# A minibinder against Synergistales CheW

The surface under review, on the chemotaxis coupling protein CheW from Synergistales, combines a helical stretch near the C-terminus with neighbouring loops and strands. The binder is a helical miniprotein of 64 residues. All structures and binding effects here are computed, not measured.

Target sequence: MTSLNSKSNEAQRPSGDGSKSYKIIIFELGDQTFAVDVTLVREILKFQETRPVPHTPPSFLGVCTIRGEVIPVIDLGTFLKIRSEVPLKEKKLIILDLEGQLKVALAVDSVRRIYEITEDQLDFSLKETFLGEHLACIVKQEGENVLLPDFEKIIKAFKLENLELSQKAFDEAAL

Starting binder: NKFEELLEIAEMLFYFFGSFEEVRKKLKEIMKEIKENIDEDNPEEFQKIIKKIQKFFEKLKKQQ

Predicted structure:
């Protein structure tokens, strides 16, 4: 099954099926509107309390247990440096299934609904956004430009930031 | 407790890097060693565990 993230890696290739459709979920961080391919989404839940992990960035809220699995919870707005007035307890969790059997929970401000879109609504040509290289494409929906991030790249960057901060704190503790 | 802090660091690594069998196996060994010392004040064992974690950080950075 081809996801929108996989399609972004082929952005310069013409579509062979102009009628192909995708389902996305639109969510918000502050005043910014984002999309995620439903095929990446395991479930959407209300915010749950987390167990913090020391020596990690403020965007790493810690871990929670969901259906017997321990899942890291990421404050996506904090990681992307987007200001939000939504209290943490009122946020939603989008549980993603990523490559390598990695599951993560993204804390977001709100979740709209599932939209069905077609390939002609995808714009891979725009490159200058605040997401930079983390943008997979733009979804043109009802006169609105909705940002579709490359979540594999975002989570890789998040993991590296956590590794660097934890190592720094660890090196200081080893004195 | 210093061993509790090491355990939390090891658990973070397990959550993000434990999908690879070799990494998972090594992390489980480190976590077991930490847990065996968690209620003790043992500075030699603490330093031994620190060195194992330092090597592990370097391994993970090379794999990136």
């Amino acid at each position: 099954m081809t996801s929108l993230n996989s399609k972004s890696n082929e952005a310069q290739r013409p579509s062979g099926d102009g009628s192909k459709s995708y389902k996305i979920i639109i969510f918000e961080l502050g005043d910014q509107t984002f999309a995620v391919d439903v095929t990446l989404v395991r479930e959407i839940l209300k915010f749950q309390e987390t167990r913090p992990v020391p020596h990690t960035p403020p965007s790493f809220l810690g871990v929670c247990t969901i259906r017997g699995e321990v899942i890291p919870v990421i404050d996506l707005g904090t990681f992307l440096k987007i200001r939000s007035e939504v209290p943490l307890k009122e946020k939603k969790l989008i549980i993603l299934d990523l490559e390598g059997q990695l599951k993560v929970a993204l804390a977001v401000d709100s979740v709209r609904r599932i939209y069905e879109i077609t390939e002609d609504q995808l714009d891979f040509s725009l490159k200058e956004t605040f997401l930079g290289e983390h943008l997979a494409c733009i979804v043109k929906q009802e006169g609105e430009n909705v940002l579709l991030p490359d979540f594999e790249k975002i989570i890789k960057a998040f993991k590296l930031e956590n590794l660097e901060l934890s190592q720094k704190a660890f090196d200081e503790a080893a004195l | 407790n210093k061993f509790e802090e090491l355990l939390e660091i090891a658990e973070m690594l397990f959550y993000f890097f434990g999908s690879f069998e070799e990494v998972r196996k090594k992390l489980k060994e480190i976590m077991k060693e930490i847990k065996e010392n968690i209620d003790e004040d043992n500075p030699e064992e603490f330093q031994k565990i620190i060195k194992k974690i330092q090597k592990f950080f370097e391994k993970l950075k090379k794999q990136q």

Each mutant is compared with the parent sequence, meaning the best design so far. The starting binder has no reliable placement on the target, so its residues begin without assignable contacts.

## 1. I50F and F57W

Both substitutions enlarge hydrophobic side chains in binder helix 3. Predicted binding is reduced. The mutant also lacks a dependable pose, so contacts cannot explain the loss. Neither change is kept.

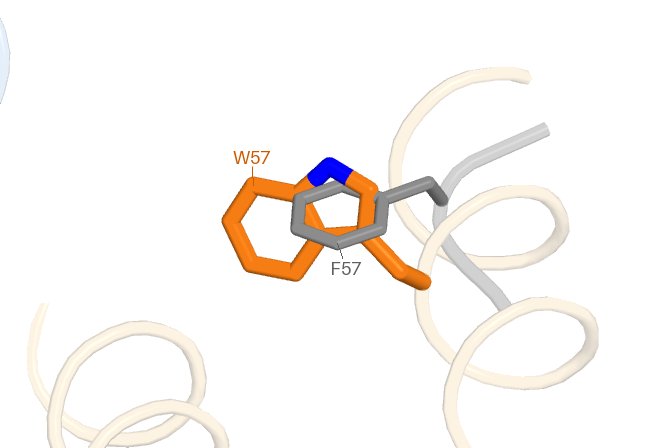
F57W, with the old binder laid onto the new pose and the old side chain gray, the new orange; target residues, blue in these close-ups, are too distant to draw. Only one of the repeated predictions is pictured each time, with dashes for its possible hydrogen bonds; the text counts only contacts that most of the models share.

## 2. E11K and M12Y

In helix 1, one substitution reverses a charge and the other replaces a flexible side chain with an aromatic ring. The mutant should bind about as well as the parent sequence. Its placement remains uncertain, and the parent stays.

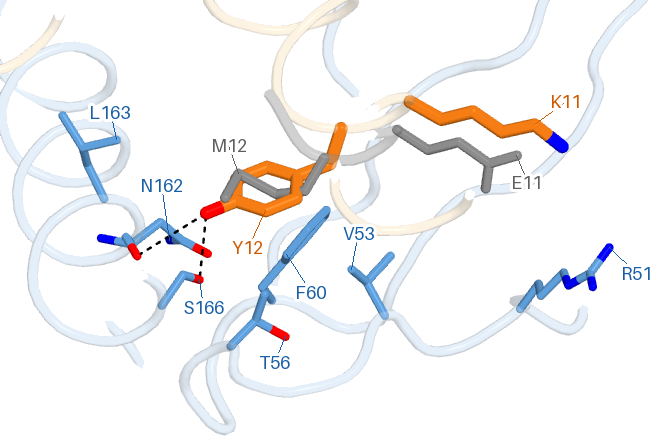
M12Y and E11K with target R51, V53, T56, F60, N162, L163 and S166.

## 3. K61R

Exchanging lysine for arginine in helix 3 retains the positive charge. The computed grip on the target is essentially unchanged. No convincing pose emerges, and lysine remains.

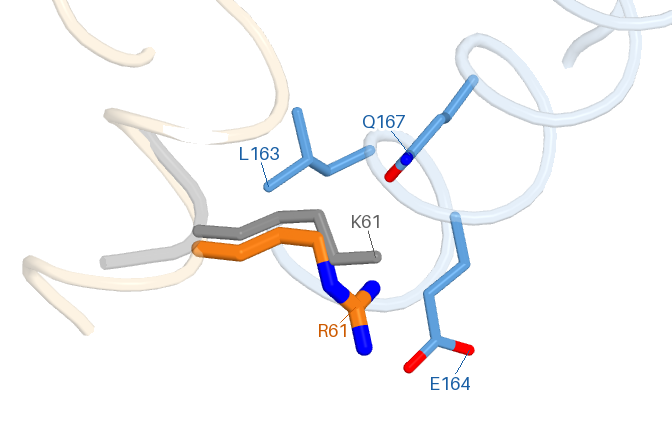
K61R with target L163, E164 and Q167.

## 4. E11H

This substitution replaces an acid in helix 1 with a mostly neutral ring. The predicted verdict is an equivalent binder, again without a settled position. It is not adopted.

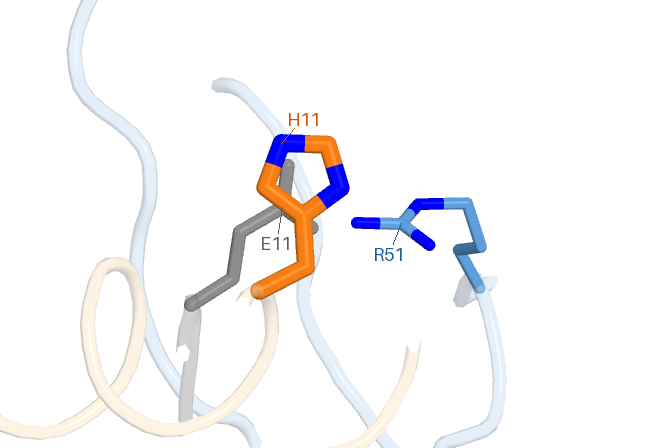
E11H with target R51.

## 5. M12V and S19Q

Consider a short, branched side chain in helix 1, together with a longer polar one in the following loop. The pair improves predicted binding, and the binder now has a credible pose. V12 rests against target V53, T56 and F60, while Q19 only grazes G100 and K159. Valine plausibly suits this largely nonpolar patch, but neither change is tested alone. Both enter the parent sequence.

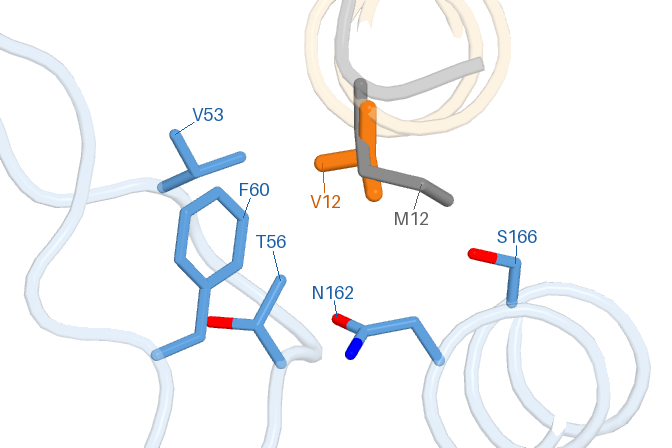
M12V with target V53, T56, F60, N162 and S166.

## 6. F17L

Binder F17, in helix 1, lies against target K159 and L163. With leucine here, binding is predicted to fall, and the pose becomes unreliable. The broad ring may cover the lysine's hydrocarbon stem and the nearby leucine better than a smaller side chain can. F17 stays.

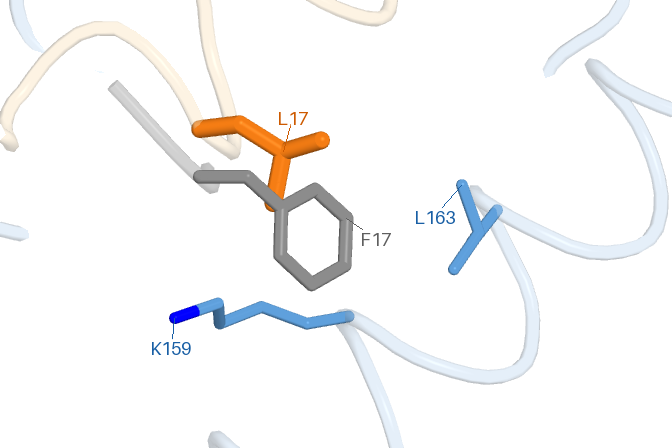
F17L with target K159 and L163.

## 7. Y15F

Binder Y15, in helix 1, hydrogen-bonds to target R51 and packs against V63 and V70. The Y15F mutant should bind much as the parent sequence does. The ring keeps both valine contacts, while the hydrogen bond disappears and binder V12 loses touch with target F60. The hydroxyl appears dispensable, but the parent is retained.

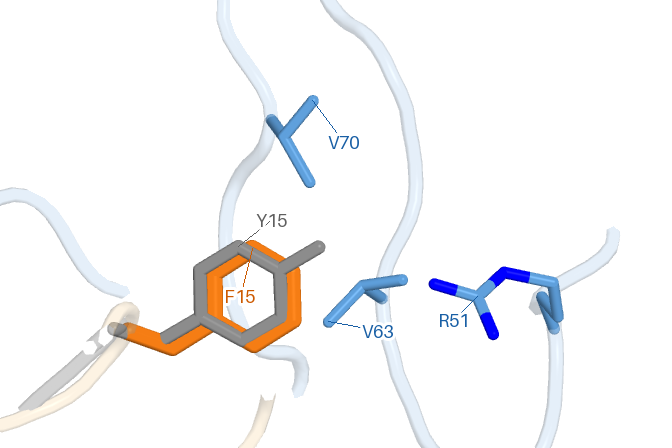
Y15F with target R51, V63 and V70.

## 8. E5D and Y15E

Binder E5, early in helix 1, just brushes target H55, while Y15 reaches R51, V63 and V70. Grafting both substitutions onto the parent sequence loosens its modelled grip and leaves no trustworthy pose. Putting a charge in place of the ring beside two valines is a likely cause, though E5D may contribute. Both are dropped.

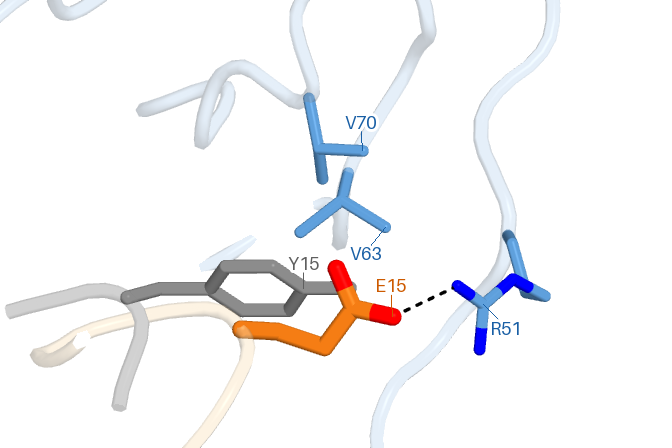
Y15E with target R51, V63 and V70.

## 9. F17M and K61P

Binder F17 contacts target K159 and L163, and K61, late in helix 3, packs against and hydrogen-bonds to Q167. The double mutant is predicted to be an impaired binder, and it cannot be placed with confidence. Methionine lacks the ring and proline tends to disrupt helices, so either could be responsible. Neither carries forward.

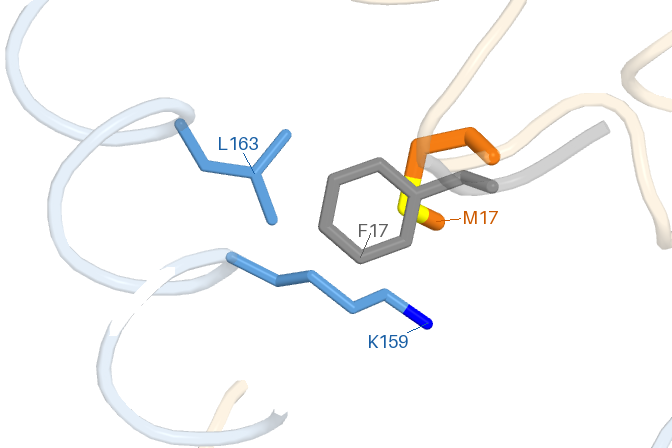
F17M with target K159 and L163.

## 10. L60D

Consider aspartate in place of L60, which sits in helix 3 against target L163. It worsens computed binding, and the pose is no longer secure. A short, charged side chain is probably a poor partner for leucine, and it also favors helices less. L60 stays.

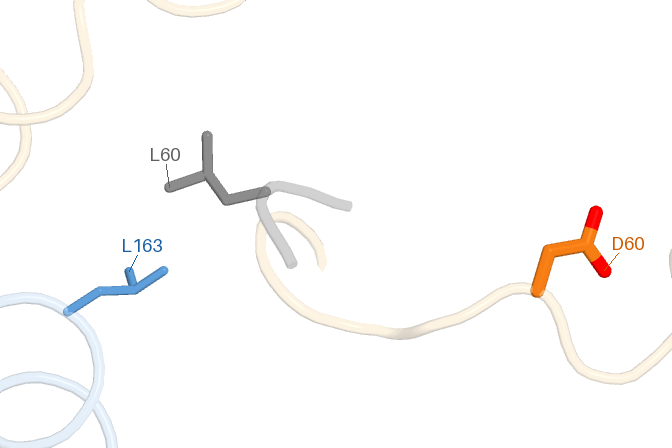
L60D with target L163, the variant laid onto the earlier design's pose.

## 11. L6Q and F57Y

Binder L6 in helix 1 and F57 in helix 3 both touch target F170, and F57 also meets L163, S166 and Q167. Predicted binding after these substitutions is sharply reduced, with no dependable pose. Both add polar groups around F170, where shedding water may be costly, but their effects cannot be separated. The parent stands.

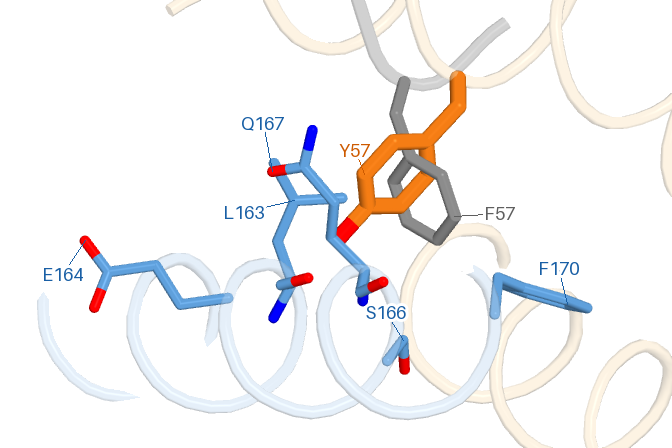
F57Y with target L163, E164, S166, Q167 and F170, the variant laid onto the earlier design's pose.

## 12. F57K

Here F57 alone changes, from a ring spanning target L163, S166, Q167 and F170 to a flexible cation. The mutant should bind less avidly than the parent sequence, and its placement is uncertain. Together with the earlier mutants here, this suggests a close-fitting nonpolar site suited to phenylalanine, which is retained.

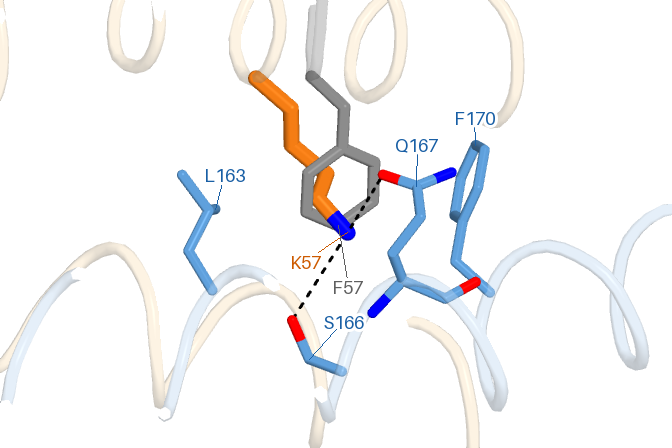
F57K with target L163, S166, Q167 and F170.

## 13. K61E

This substitution reverses the charge of the binder's hydrogen-bonding partner for target Q167. It leaves the predicted grip about the same. E61 makes only glancing contact with Q167, and binder V12 loses its contact with target F60. The hydrogen bond seems to contribute little. The parent keeps K61.

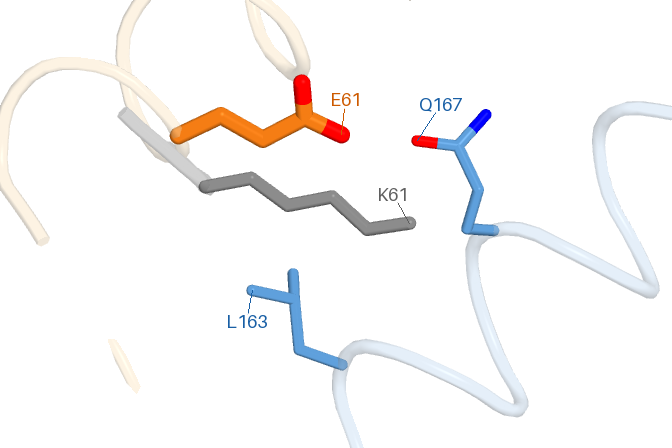
K61E with target L163 and Q167.

## 14. L6V

Valine shortens the helix 1 side chain that leans on target F170. The computed verdict is an equivalent binder. V6 gives up that contact and merely skims A173, suggesting that full leucine packing is optional here. L6 remains in the parent.

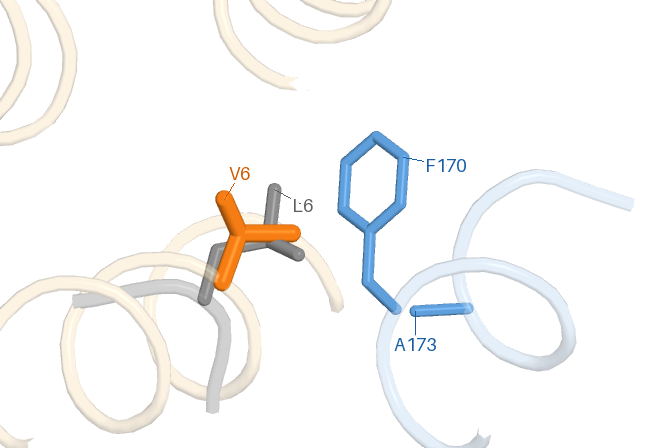
L6V with target F170 and A173.

## 15. E5S and F16E

Consider two substitutions in helix 1. E5 lightly touches target H55, while F16 packs against F60, P72, F158, K159 and N162, with a backbone hydrogen bond to K159. Together they leave predicted binding roughly where it was.

S5 grazes target A173, and E16 keeps F60, N162 and the backbone bond. Binder V12 trades target F60 for P54, Y15 gains V53, and Q19 hydrogen-bonds to the backbone of K103. These gains may offset the lost ring, or phenylalanine may be an imperfect fit. Neither substitution is kept.

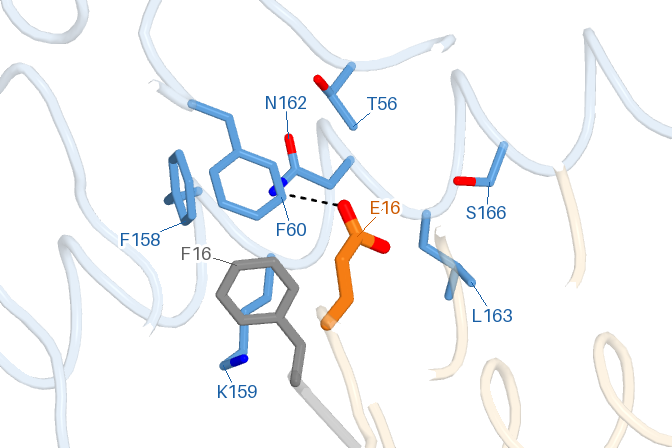
F16E with target T56, F60, F158, K159, N162, L163 and S166.

## 16. V12Q

Binder V12 sits against target V53, T56 and F60. With glutamine here, binding is expected to be about unchanged. Q12 keeps V53 and T56, loses F60 and adds a hydrogen bond to S166, perhaps an even exchange. The parent keeps valine.

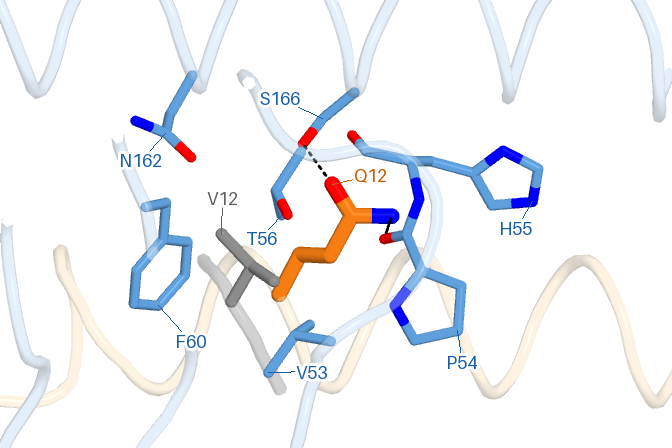
V12Q with target V53, P54, H55, T56, F60, N162 and S166.

## 17. F16L

Leucine replaces the ring that contacts target F60, P72, F158, K159 and N162. The mutant should bind far more avidly than the parent sequence. L16 keeps all those partners except K159, where the backbone hydrogen bond also goes. Binder E8 gains a hydrogen bond to target H55, Y15 gains V53 and Q19 packs against L102, while V12 loses F60.

A smaller side chain may let helix 1 settle more closely. Glutamate could offer similar relief, but without leucine's nonpolar packing. F16L is carried forward.

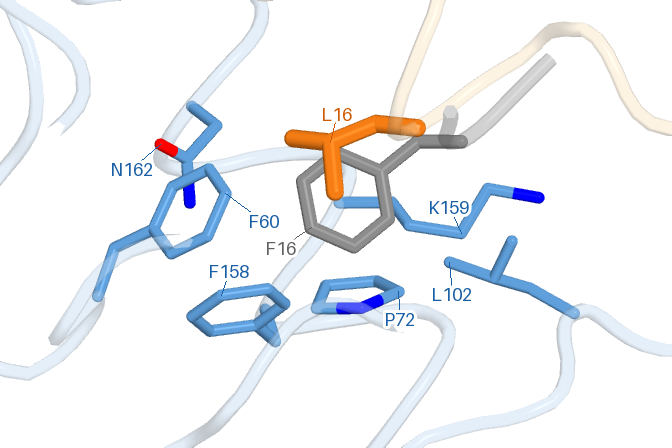
F16L with target F60, P72, L102, F158, K159 and N162.

## What the target favors

The best design carries M12V, F16L and S19Q. It has a confidently modelled interface and is predicted to bind far better than the starting binder.

Final binder: NKFEELLEIAEVLFYLFGQFEEVRKKLKEIMKEIKENIDEDNPEEFQKIIKKIQKFFEKLKKQQ

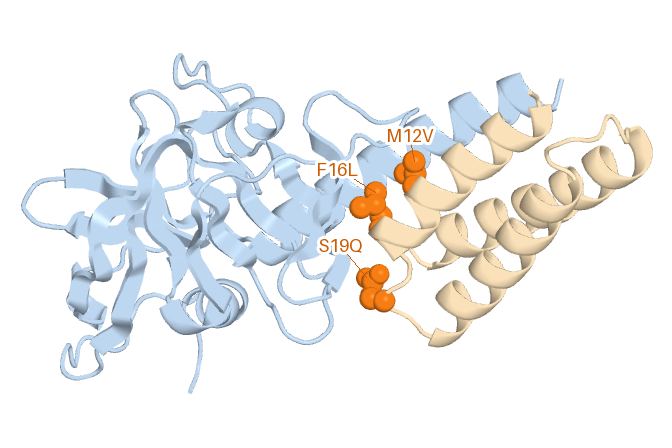
The final complex, with the target pale blue, the binder pale orange and side chains that differ from the start as orange spheres.

The predictions favor nonpolar packing from two binder helices. In helix 1, leucine at 16 is the clearest preference, fitting among target F60, P72, F158 and N162. Position 17 favors phenylalanine against K159 and L163. Position 15 accepts tyrosine or phenylalanine over V63 and V70, and position 12 accepts valine or glutamine beside V53 and T56.

In helix 3, the predictions favor F57 and L60 against the target helix bearing L163 and F170. Binder L6, I9, I50, I53 and Q54 also surround F170, though only L6 is varied alone, and it tolerates valine. The hydrogen bonds from binder positions 15 and 61 appear expendable.

The changes to avoid, on these predictions, are charges at 57 or 60 and leucine at 17. Glutamate at 15, methionine at 17, proline at 61, larger rings at 50 or 57 and glutamine at 6 are also suspect, although each is seen only in a double mutant.